# Antibody Fv variants against a bacterial acyl carrier protein

The surface this antibody Fv covers is a largely helical face of a bacterial acyl carrier protein, with small and aliphatic side chains in the middle and charged residues and loops around the rim. All structures and binding outcomes described here are computed, and none is measured.

Target sequence: MDAQTLHDKLTGVFRAVFGSDTLTVTDATTAADVEGWDSLAQINLVVGAEEAFAVRFAVAEIRALKDVGGFKALIATKIQAAGR

Starting design: VH: QVQLQQSDAELVKPGASVKISCKASGYRLSTSIMHWAKQKPEQGLEWIGYIWTFEGLIKYNEKFKGKATLTADKSSSTAYMQLNSLTSEDSAVYFCKRLLFDHWGQGTTLTVSS VL: DIQMTQSPASLSVSVGETVTITCRASENIDFKLAWYQQKQGKSPQLLVYAADELFDGVPSRFSGSGSGTQYSLKINSLQSEDFGSYYCQHLRRTPGTFGGGTRLEIK

Predicted complex (target, then binder):
Amino acid sequence: MDAQTLHDKLTGVFRAVFGSDTLTVTDATTAADVEGWDSLAQINLVVGAEEAFAVRFAVAEIRALKDVGGFKALIATKIQAAGR
Amino acid sequence: QVQLQQSDAELVKPGASVKISCKASGYRLSTSIMHWAKQKPEQGLEWIGYIWTFEGLIKYNEKFKGKATLTADKSSSTAYMQLNSLTSEDSAVYFCKRLLFDHWGQGTTLTVSS
Amino acid sequence: DIQMTQSPASLSVSVGETVTITCRASENIDFKLAWYQQKQGKSPQLLVYAADELFDGVPSRFSGSGSGTQYSLKINSLQSEDFGSYYCQHLRRTPGTFGGGTRLEIK
């Protein structure tokens, strides 16, 4: 999966969780940058990404995430590990 | 604020079909995920499936494949669950819910009776 | 599918008591567990997610704990509004199955 396709699909996950069809994110985007990105929203984002990318994350990996760029890197790692 | 309003209780005969609606307000259904669950007093809660119209994803619990069909109408911001070939085992309260955890509909009671 | 075994099925207790409800998963669910409270005639309401994270607005007398296959919900100093039914749900993968529930009744 190329980087732009990954970014676009992850943006779709953000839009689903925050109920917005205009929300955009960058690699530098953090929870402080998005209104309503609390712990519950984070869990919904993670589960949404698991479904969208057909991958699974450990809780320790989730708790280590700091920004969208880190999330994209984790997704890419999981896709690669699955031989896709 | 997010609100999910479900259609009224249904009393139907065995063998019929029913379509339960869940109208969403306070967010865009076309971009979000709607889950459905079944509750019977003696059997508790069961996850039926979800529909995520933006990604084109629909997923069912194997137990409900062929029983339930999930659809959504973006223009009316309404999700639907159709239940087919009804039996007394389908009598339950059915809930829609946004995402995994938050904002449940009020429930729709289905009674399947001769 | 992952089976969730919840116990006890019912419990009769007095206000002020401490209650522990447990859920055992048939396989490791890696803290991916939610607890819900359901009042008579109402929809379930989230109490705890990620096994030990308290949802906003839930009183601190509620707490979740556990790891692997064993998880618990604890209610310290039970209040009259805490009576009702409680359910766990795993979120490890689809289908996210529920425990059988615990009916908490006033003694």
């Amino acid at each position: 999966m190329d980087a732009q396709t990954l970014h676009d699909k992850l943006t779709g996950v953000f839009r689903a969780v925050f109920g917005s069809d205009t929300l955009t994110v960058t690699d530098a985007t953090t929870a402080a940058d998005v209104e309503g990105w609390d712990s519950l929203a984070q869990i919904n984002l993670v589960v949404g990404a698991e479904e969208a990318f057909a991958v699974r994350f450990a809780v320790a990996e989730i708790r280590a995430l700091k920004d969208v760029g880190g999330f994209k890197a984790l997704i890419a790692t999981k896709i690669q590990a699955a031989g896709r | 604020q997010v609100q999910l309003q479900q259609s009224d209780a249904e009393l139907v005969k065995p063998g019929a079909s029913v379509k339960i609606s869940c109208k969403a307000s306070g967010y865009r259904l076309s971009t979000s995920i709607m889950h459905w669950a079944k509750q019977k007093p003696e059997q508790g809660l069961e996850w039926i499936g979800y529909i995520w119209t933006f990604e084109g994803l629909i997923k069912y619990n194997e137990k409900f494949k062929g029983k339930a069909t999930l659809t959504a109408d973006k223009s009316s911001s309404t999700a639907y669950m159709q239940l087919n070939s009804l039996t007394s085992e389908d009598s339950a309260v059915y809930f829609c819910k946004r995402l995994l955890f938050d904002h449940w509909g009020q429930g729709t009671t289905l009674t399947v009776s001769s | 599918d992952i089976q969730m075994t919840q116990s006890p099925a019912s419990l009769s207790v007095s206000v002020g008591e401490t209650v522990t409800i447990t859920c055992r998963a048939s396989e490791n669910i890696d803290f991916k567990l939610a607890w819900y409270q359901q009042k008579q005639g109402k929809s379930p309401q989230l109490l705890v997610y990620a096994a030990d994270e308290l949802f906003d607005g839930v009183p601190s007398r509620f707490s979740g704990s556990g790891s692997g296959t064993q998880y618990s919900l604890k209610i310290n100093s039970l209040q009259s509004e805490d009576f009702g039914s409680y359910y766990c749900q795993h979120l490890r993968r689809t289908p996210g199955t529920f425990g059988g529930g615990t009916r908490l009744e006033i003694k």

The prefixes H: and L: mark the binder's heavy and light chains, and unprefixed residues belong to the target. Numbering is sequential along each chain and follows no antibody scheme. Each variant is made from and compared with the baseline, the best design so far, which is initially the starting design.

Variant 1. H:p.Tyr27Val with H:p.Leu100Lys is predicted to bind more weakly. In CDR-H1, position 27 loses its faint touch on Gly19. In CDR-H3, H:Leu100 packs on Val47, whereas lysine only grazes Asn44. Hydrogen bonds to Ala16 and the H:Lys59 salt bridge with Glu51 also disappear. A charge probably suits this nonpolar spot poorly, but the mutations are not tested separately.

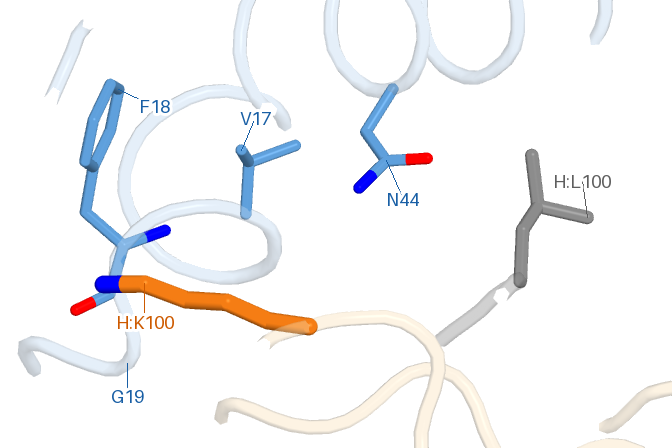
H:p.Leu100Lys near Val17, Phe18, Gly19 and Asn44, with the old binder laid onto the new pose, the old side chain gray, the new one orange and target residues blue. In every panel, a dashed line is a polar contact in that particular model; the text counts only contacts that most of the models share.

Variant 2. L:p.Glu53Ile leaves predicted binding about the same. Neither side chain makes steady contact with the target from this CDR-L2 position, which probably explains why removing the charge matters so little.

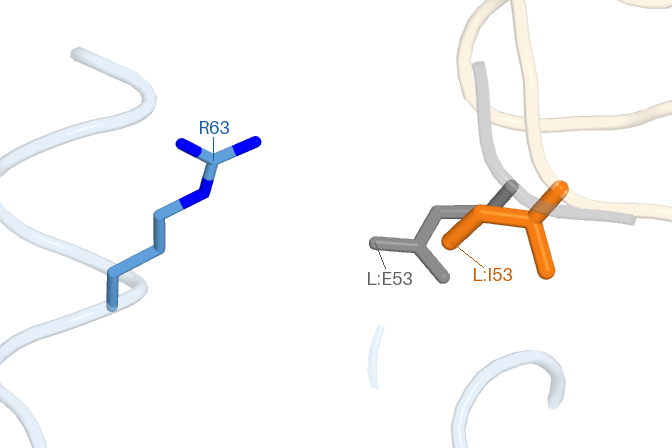
L:p.Glu53Ile with the target's Arg63.

Variant 3. With L:p.Asp30Tyr, the Fv is predicted to bind far more weakly. The CDR-L1 aspartate packs on Val59 and hydrogen-bonds to its backbone, as a short carboxylate is well suited to do. The tyrosine variant has no reliable modelled pose, so its contacts cannot be interpreted.

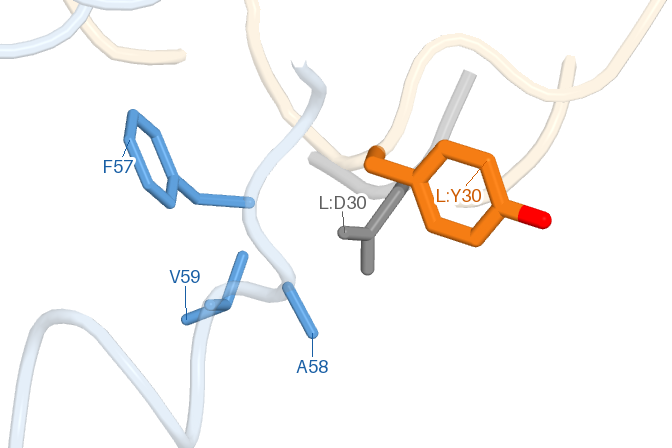
L:p.Asp30Tyr with Phe57, Ala58 and Val59.

Variant 4. H:p.Trp52Thr is predicted to bind more weakly. The CDR-H2 tryptophan lies across Val13, Ala16 and Ala52, and threonine keeps no steady contact. H:Arg98 gains a hydrogen bond to the Ala16 backbone, but H:Ser32 loses its own, and H:Tyr50 and H:Lys59 lose their bonds to Glu51. The broad ring seems both to cover these small side chains and to steady its neighbours.

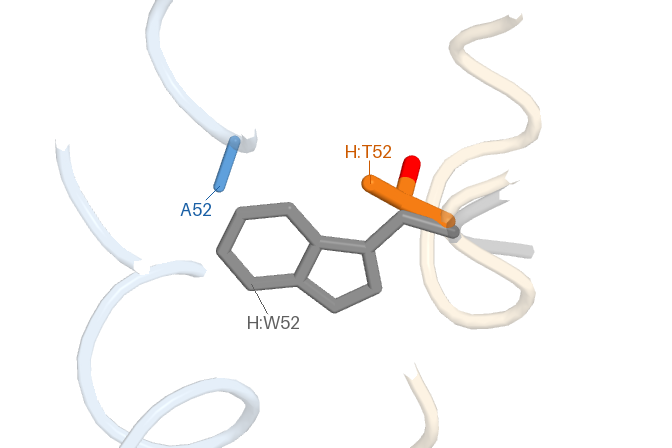
H:p.Trp52Thr near Ala52, with the old binder laid onto the new pose.

Variant 5. Predicted binding is essentially unchanged by H:p.Thr31Ser. The CDR-H1 threonine packs on Arg15, Ser20 and Asp21 and shares a backbone hydrogen bond with Ala16. Serine keeps most of this, and adds hydrogen bonds to Asp21 and the Ser20 backbone. These bring no evident gain, perhaps because they merely replace bonds to water.

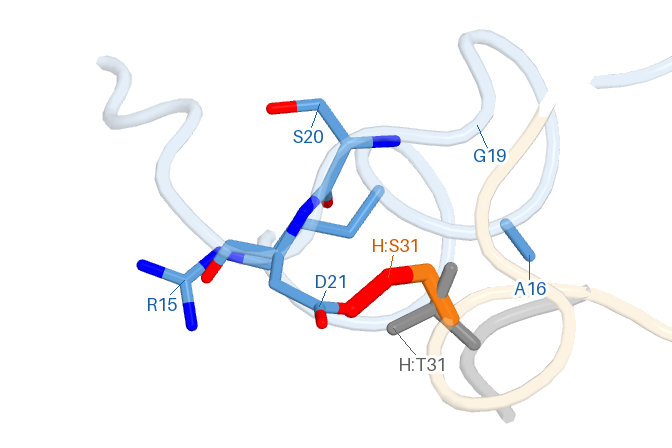
H:p.Thr31Ser with Arg15, Ala16, Gly19, Ser20 and Asp21.

Variant 6. H:p.Phe101Leu is predicted to bind more tightly and becomes the baseline. Leucine keeps the CDR-H3 packing on Leu40 and Ile43, and its backbone now hydrogen-bonds to Asn44. H:Ile33 gains packing on Ala16, although H:Thr31 loses its backbone bond there. The smaller side chain may let the loop settle closer to the helix.

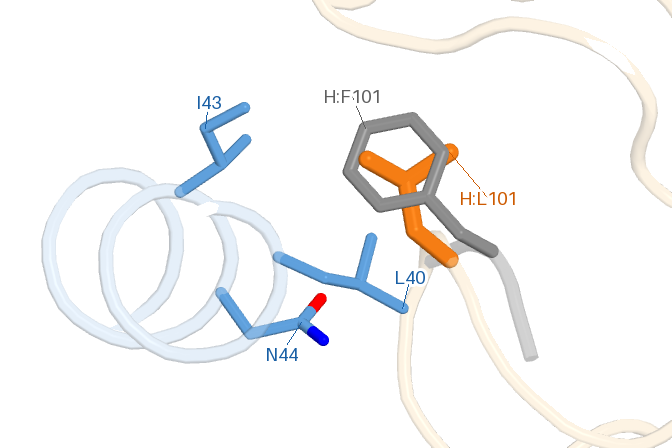
H:p.Phe101Leu with Leu40, Ile43 and Asn44.

Variant 7. H:p.Thr31Phe is predicted to bind more weakly. Threonine packs on Arg15 and Asp21, but the ring finds no steady contact. The hydrogen bonds from H:Ser32 to Ala16 and from H:Leu101 to Asn44 are lost, as is H:Trp52 packing on Ala16. Phenylalanine is probably too bulky here.

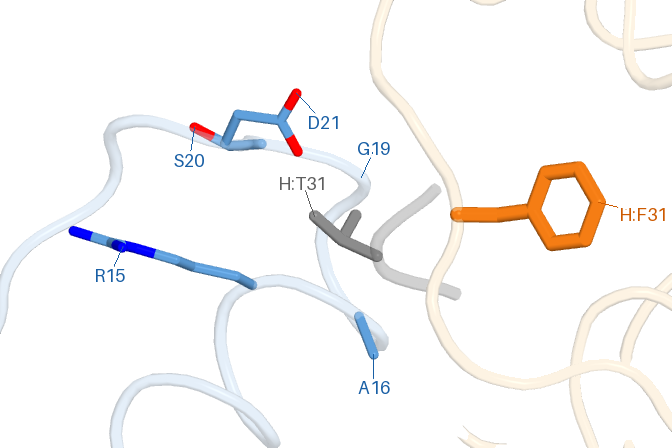
H:p.Thr31Phe with Arg15, Ala16, Gly19, Ser20 and Asp21.

Variant 8. Together, H:p.Arg28Ser and H:p.Leu57Arg are predicted to bind about as tightly as the baseline. H:Arg28 in CDR-H1 forms a salt bridge with Asp21, and both packs on Gly19 and shares a backbone hydrogen bond with it. Serine offers just a hydrogen bond to Asp21. In CDR-H2, a leucine that brushes Glu51 and Ala52 becomes an arginine that bonds to the Glu51 backbone but sits near the like-charged Lys9. Gains and losses may cancel.

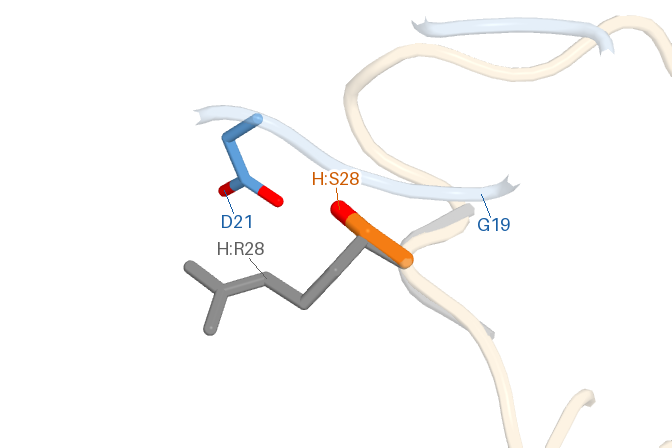
H:p.Arg28Ser with Gly19 and Asp21.

Variant 9. The Fv carrying L:p.Asp30Arg is predicted to bind far more weakly. Arginine hardly reaches Val59 and loses the aspartate's bond to its backbone. Across the interface, H:Ser32 and H:Trp52 let go of Ala16, and the H:Glu55 salt bridge with Lys9 gives way to packing. Losing a short hydrogen-bond acceptor here appears to disturb the whole pose.

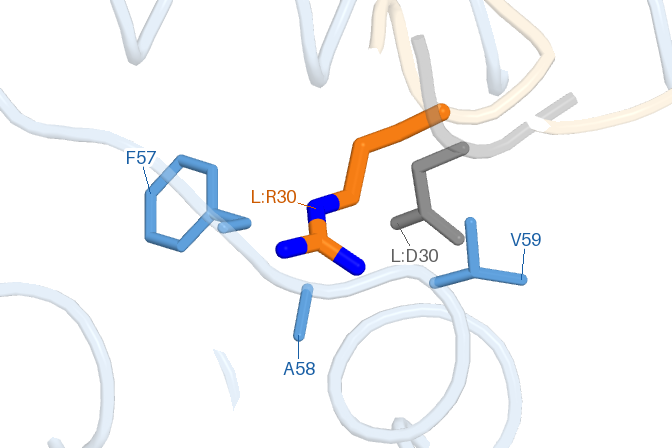
L:p.Asp30Arg with Phe57, Ala58 and Val59.

Variant 10. H:p.Leu99Phe is predicted to bind more weakly. Both side chains pack on Val17 and Asn44 from CDR-H3, but with phenylalanine, H:Ser32 and H:Ile33 lose their hold on Ala16 and H:Leu101 loses its bond to Asn44. The larger ring may push neighbouring residues off the surface.

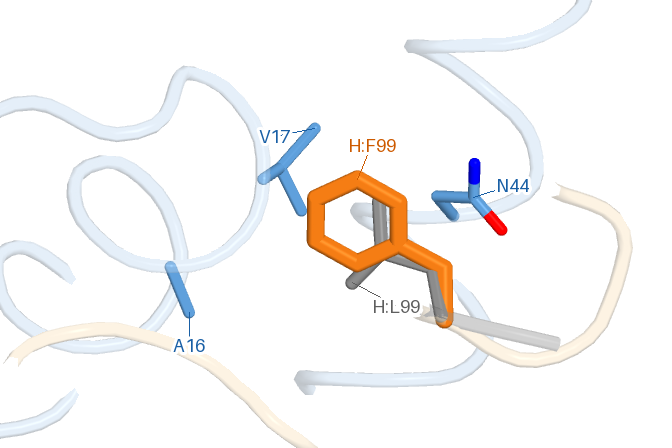
H:p.Leu99Phe with Ala16, Val17 and Asn44.

Variant 11. Combining H:p.Leu100Ile with L:p.Leu91Ile gives a design predicted to bind more tightly, and both mutations carry forward. H:Ile100 packs on Val47 as leucine does. In CDR-L3, position 91 now lightly touches Ile43 as well as Val47, and elsewhere H:Thr31 regains packing on Ser20. A subtly better nonpolar fit is plausible, though neither mutation can be credited alone.

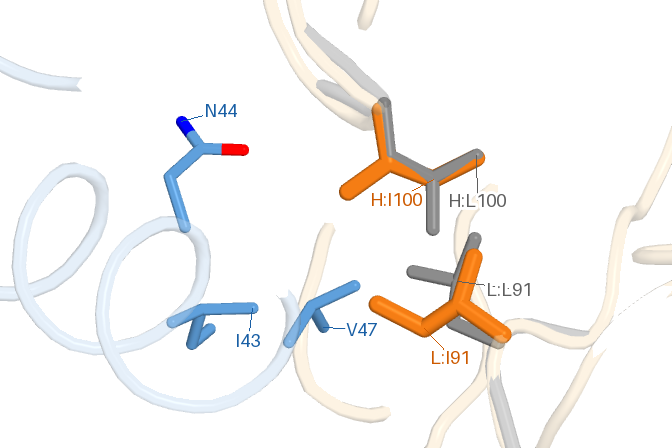
H:p.Leu100Ile and L:p.Leu91Ile with Ile43, Asn44 and Val47.

Variant 12. H:p.Thr31Gly plus L:p.Tyr49Asn is predicted to bind far more weakly. Glycine gives up the packing on Arg15, Ser20 and Asp21, and only skims Gly12 and Ala16. The framework tyrosine covers Ser39, Leu40 and Ile43, while asparagine reaches only Ile43. Both mutations remove packing, so either or both could be responsible.

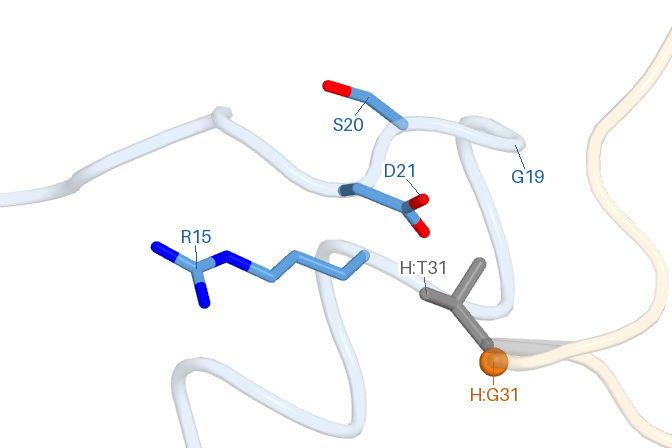
H:p.Thr31Gly with Arg15, Gly19, Ser20 and Asp21.

Variant 13. On the current baseline, L:p.Asp30Tyr is predicted to bind more weakly. Tyrosine makes only glancing contact with Val59, without the aspartate's hydrogen bond, and H:Thr31 slips off Ser20. As with arginine, a larger side chain seems unable to replace the short acceptor.

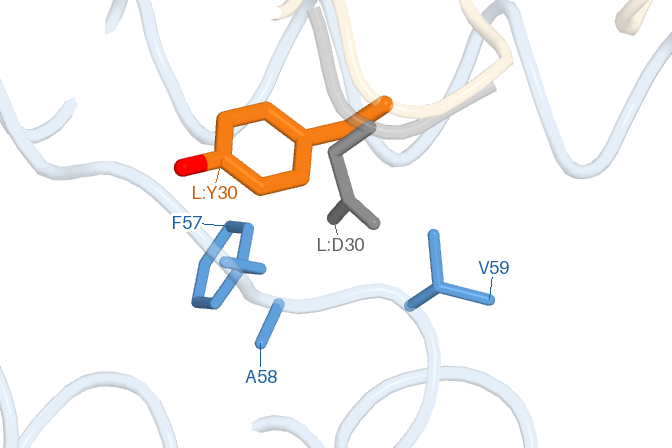
L:p.Asp30Tyr with Phe57, Ala58 and Val59.

Variant 14. The baseline moves to H:p.Thr31Val, which is predicted to bind more tightly. Valine keeps the packing on Arg15 and Asp21 and rests on Gly19 in place of Ser20. It has threonine's shape with a methyl for the hydroxyl. Given the serine and phenylalanine results, compact packing appears to be worth more here than extra hydrogen bonds or bulk.

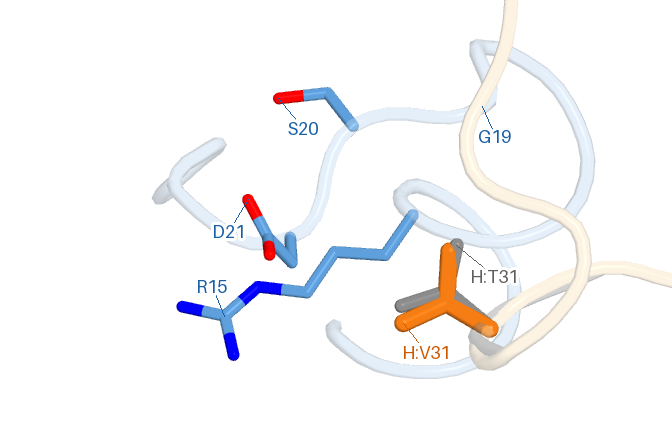
H:p.Thr31Val with Arg15, Gly19, Ser20 and Asp21.

Variant 15. L:p.Thr94Leu makes little difference to predicted binding. The CDR-L3 threonine sits at the edge of contact with Glu51 and Arg56. Leucine packs on Glu51, and L:Lys32 gains packing on Val59. A nonpolar group against a charged rim residue probably has little to offer.

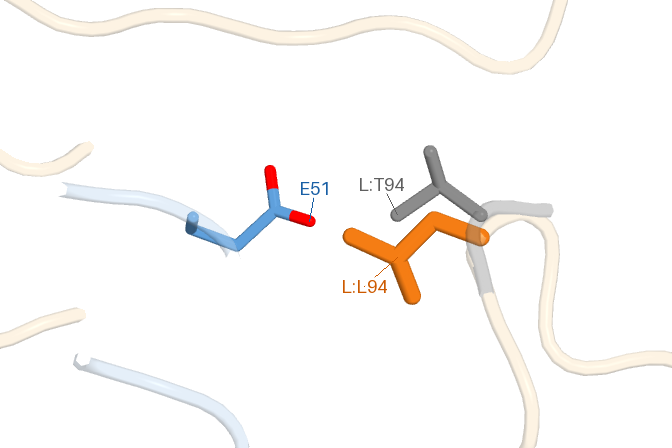
L:p.Thr94Leu with Glu51.

Variant 16. With H:p.Glu55Phe, predicted binding stays roughly level. This CDR-H2 position trades its salt bridge with Lys9 for packing on Lys9 and Gly12, and H:Trp52 gains contact with Gly48. Lysine has both a charged tip and a nonpolar stem, so either partner may serve.

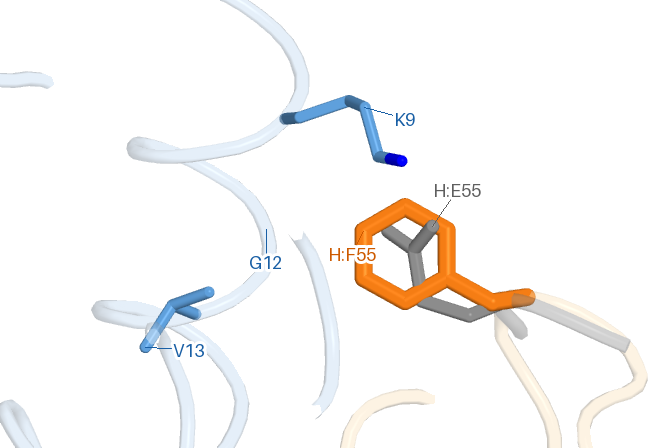
H:p.Glu55Phe with Lys9, Gly12 and Val13.

Variant 17. H:p.Arg28Gly is predicted to bind far more weakly. All of the arginine's contacts with Gly19 and Asp21 vanish. H:Ser32 and H:Trp52 also lose Ala16, and new contacts from H:Phe54, H:Glu55 and H:Arg98 do not compensate. Unlike the serine in variant 8, glycine has no side chain to bond with Asp21, and it may also loosen CDR-H1.

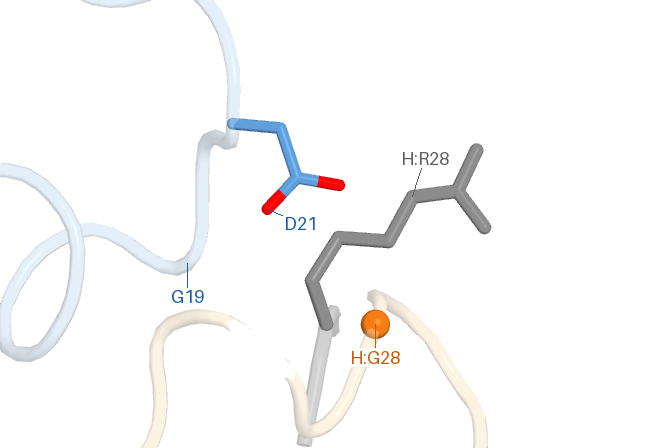
H:p.Arg28Gly with Gly19 and Asp21.

The best design is variant 14, which carries H:p.Thr31Val, H:p.Leu100Ile, H:p.Phe101Leu and L:p.Leu91Ile. It is predicted to bind far more tightly than the starting design, and its interface is modelled with confidence.

Final design: VH: QVQLQQSDAELVKPGASVKISCKASGYRLSVSIMHWAKQKPEQGLEWIGYIWTFEGLIKYNEKFKGKATLTADKSSSTAYMQLNSLTSEDSAVYFCKRLILDHWGQGTTLTVSS VL: DIQMTQSPASLSVSVGETVTITCRASENIDFKLAWYQQKQGKSPQLLVYAADELFDGVPSRFSGSGSGTQYSLKINSLQSEDFGSYYCQHIRRTPGTFGGGTRLEIK

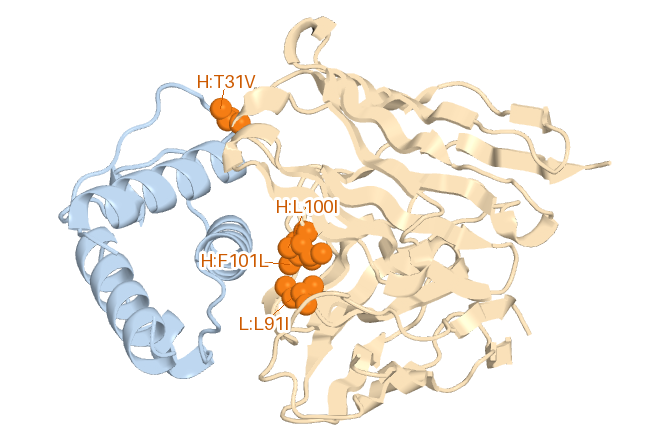
The whole final complex, with the target pale blue, the binder pale orange and side chains that differ from the start as orange spheres.

On this target, the predictions favor medium-sized aliphatic side chains in the centre: H:Leu99 on Val17 and Asn44, H:Ile100 on Val47, and H:Leu101 on Leu40 and Ile43. They favor aromatic cover alongside, from H:Trp52 over Val13, Ala16 and Ala52, and probably from L:Tyr49, which is changed only in a pair. Position H:31 does best with a compact, nonpolar valine.

At the rim, the predictions favor L:Asp30 against the Val59 backbone and a side chain at H:28 that can bond with Asp21. The H:Ser32 hydrogen bond to Ala16 is worth preserving, since every variant seen to lose it is predicted to bind more weakly. Positions L:53, L:94 and H:55 tolerate the nonpolar replacements tried, without benefit.

The predictions argue against aromatic rings at H:31, H:99 and H:101, large residues at L:30, a small residue at H:52 and glycine at H:28. On the less certain evidence of paired mutations, they also disfavor lysine at H:100 and glycine at H:31.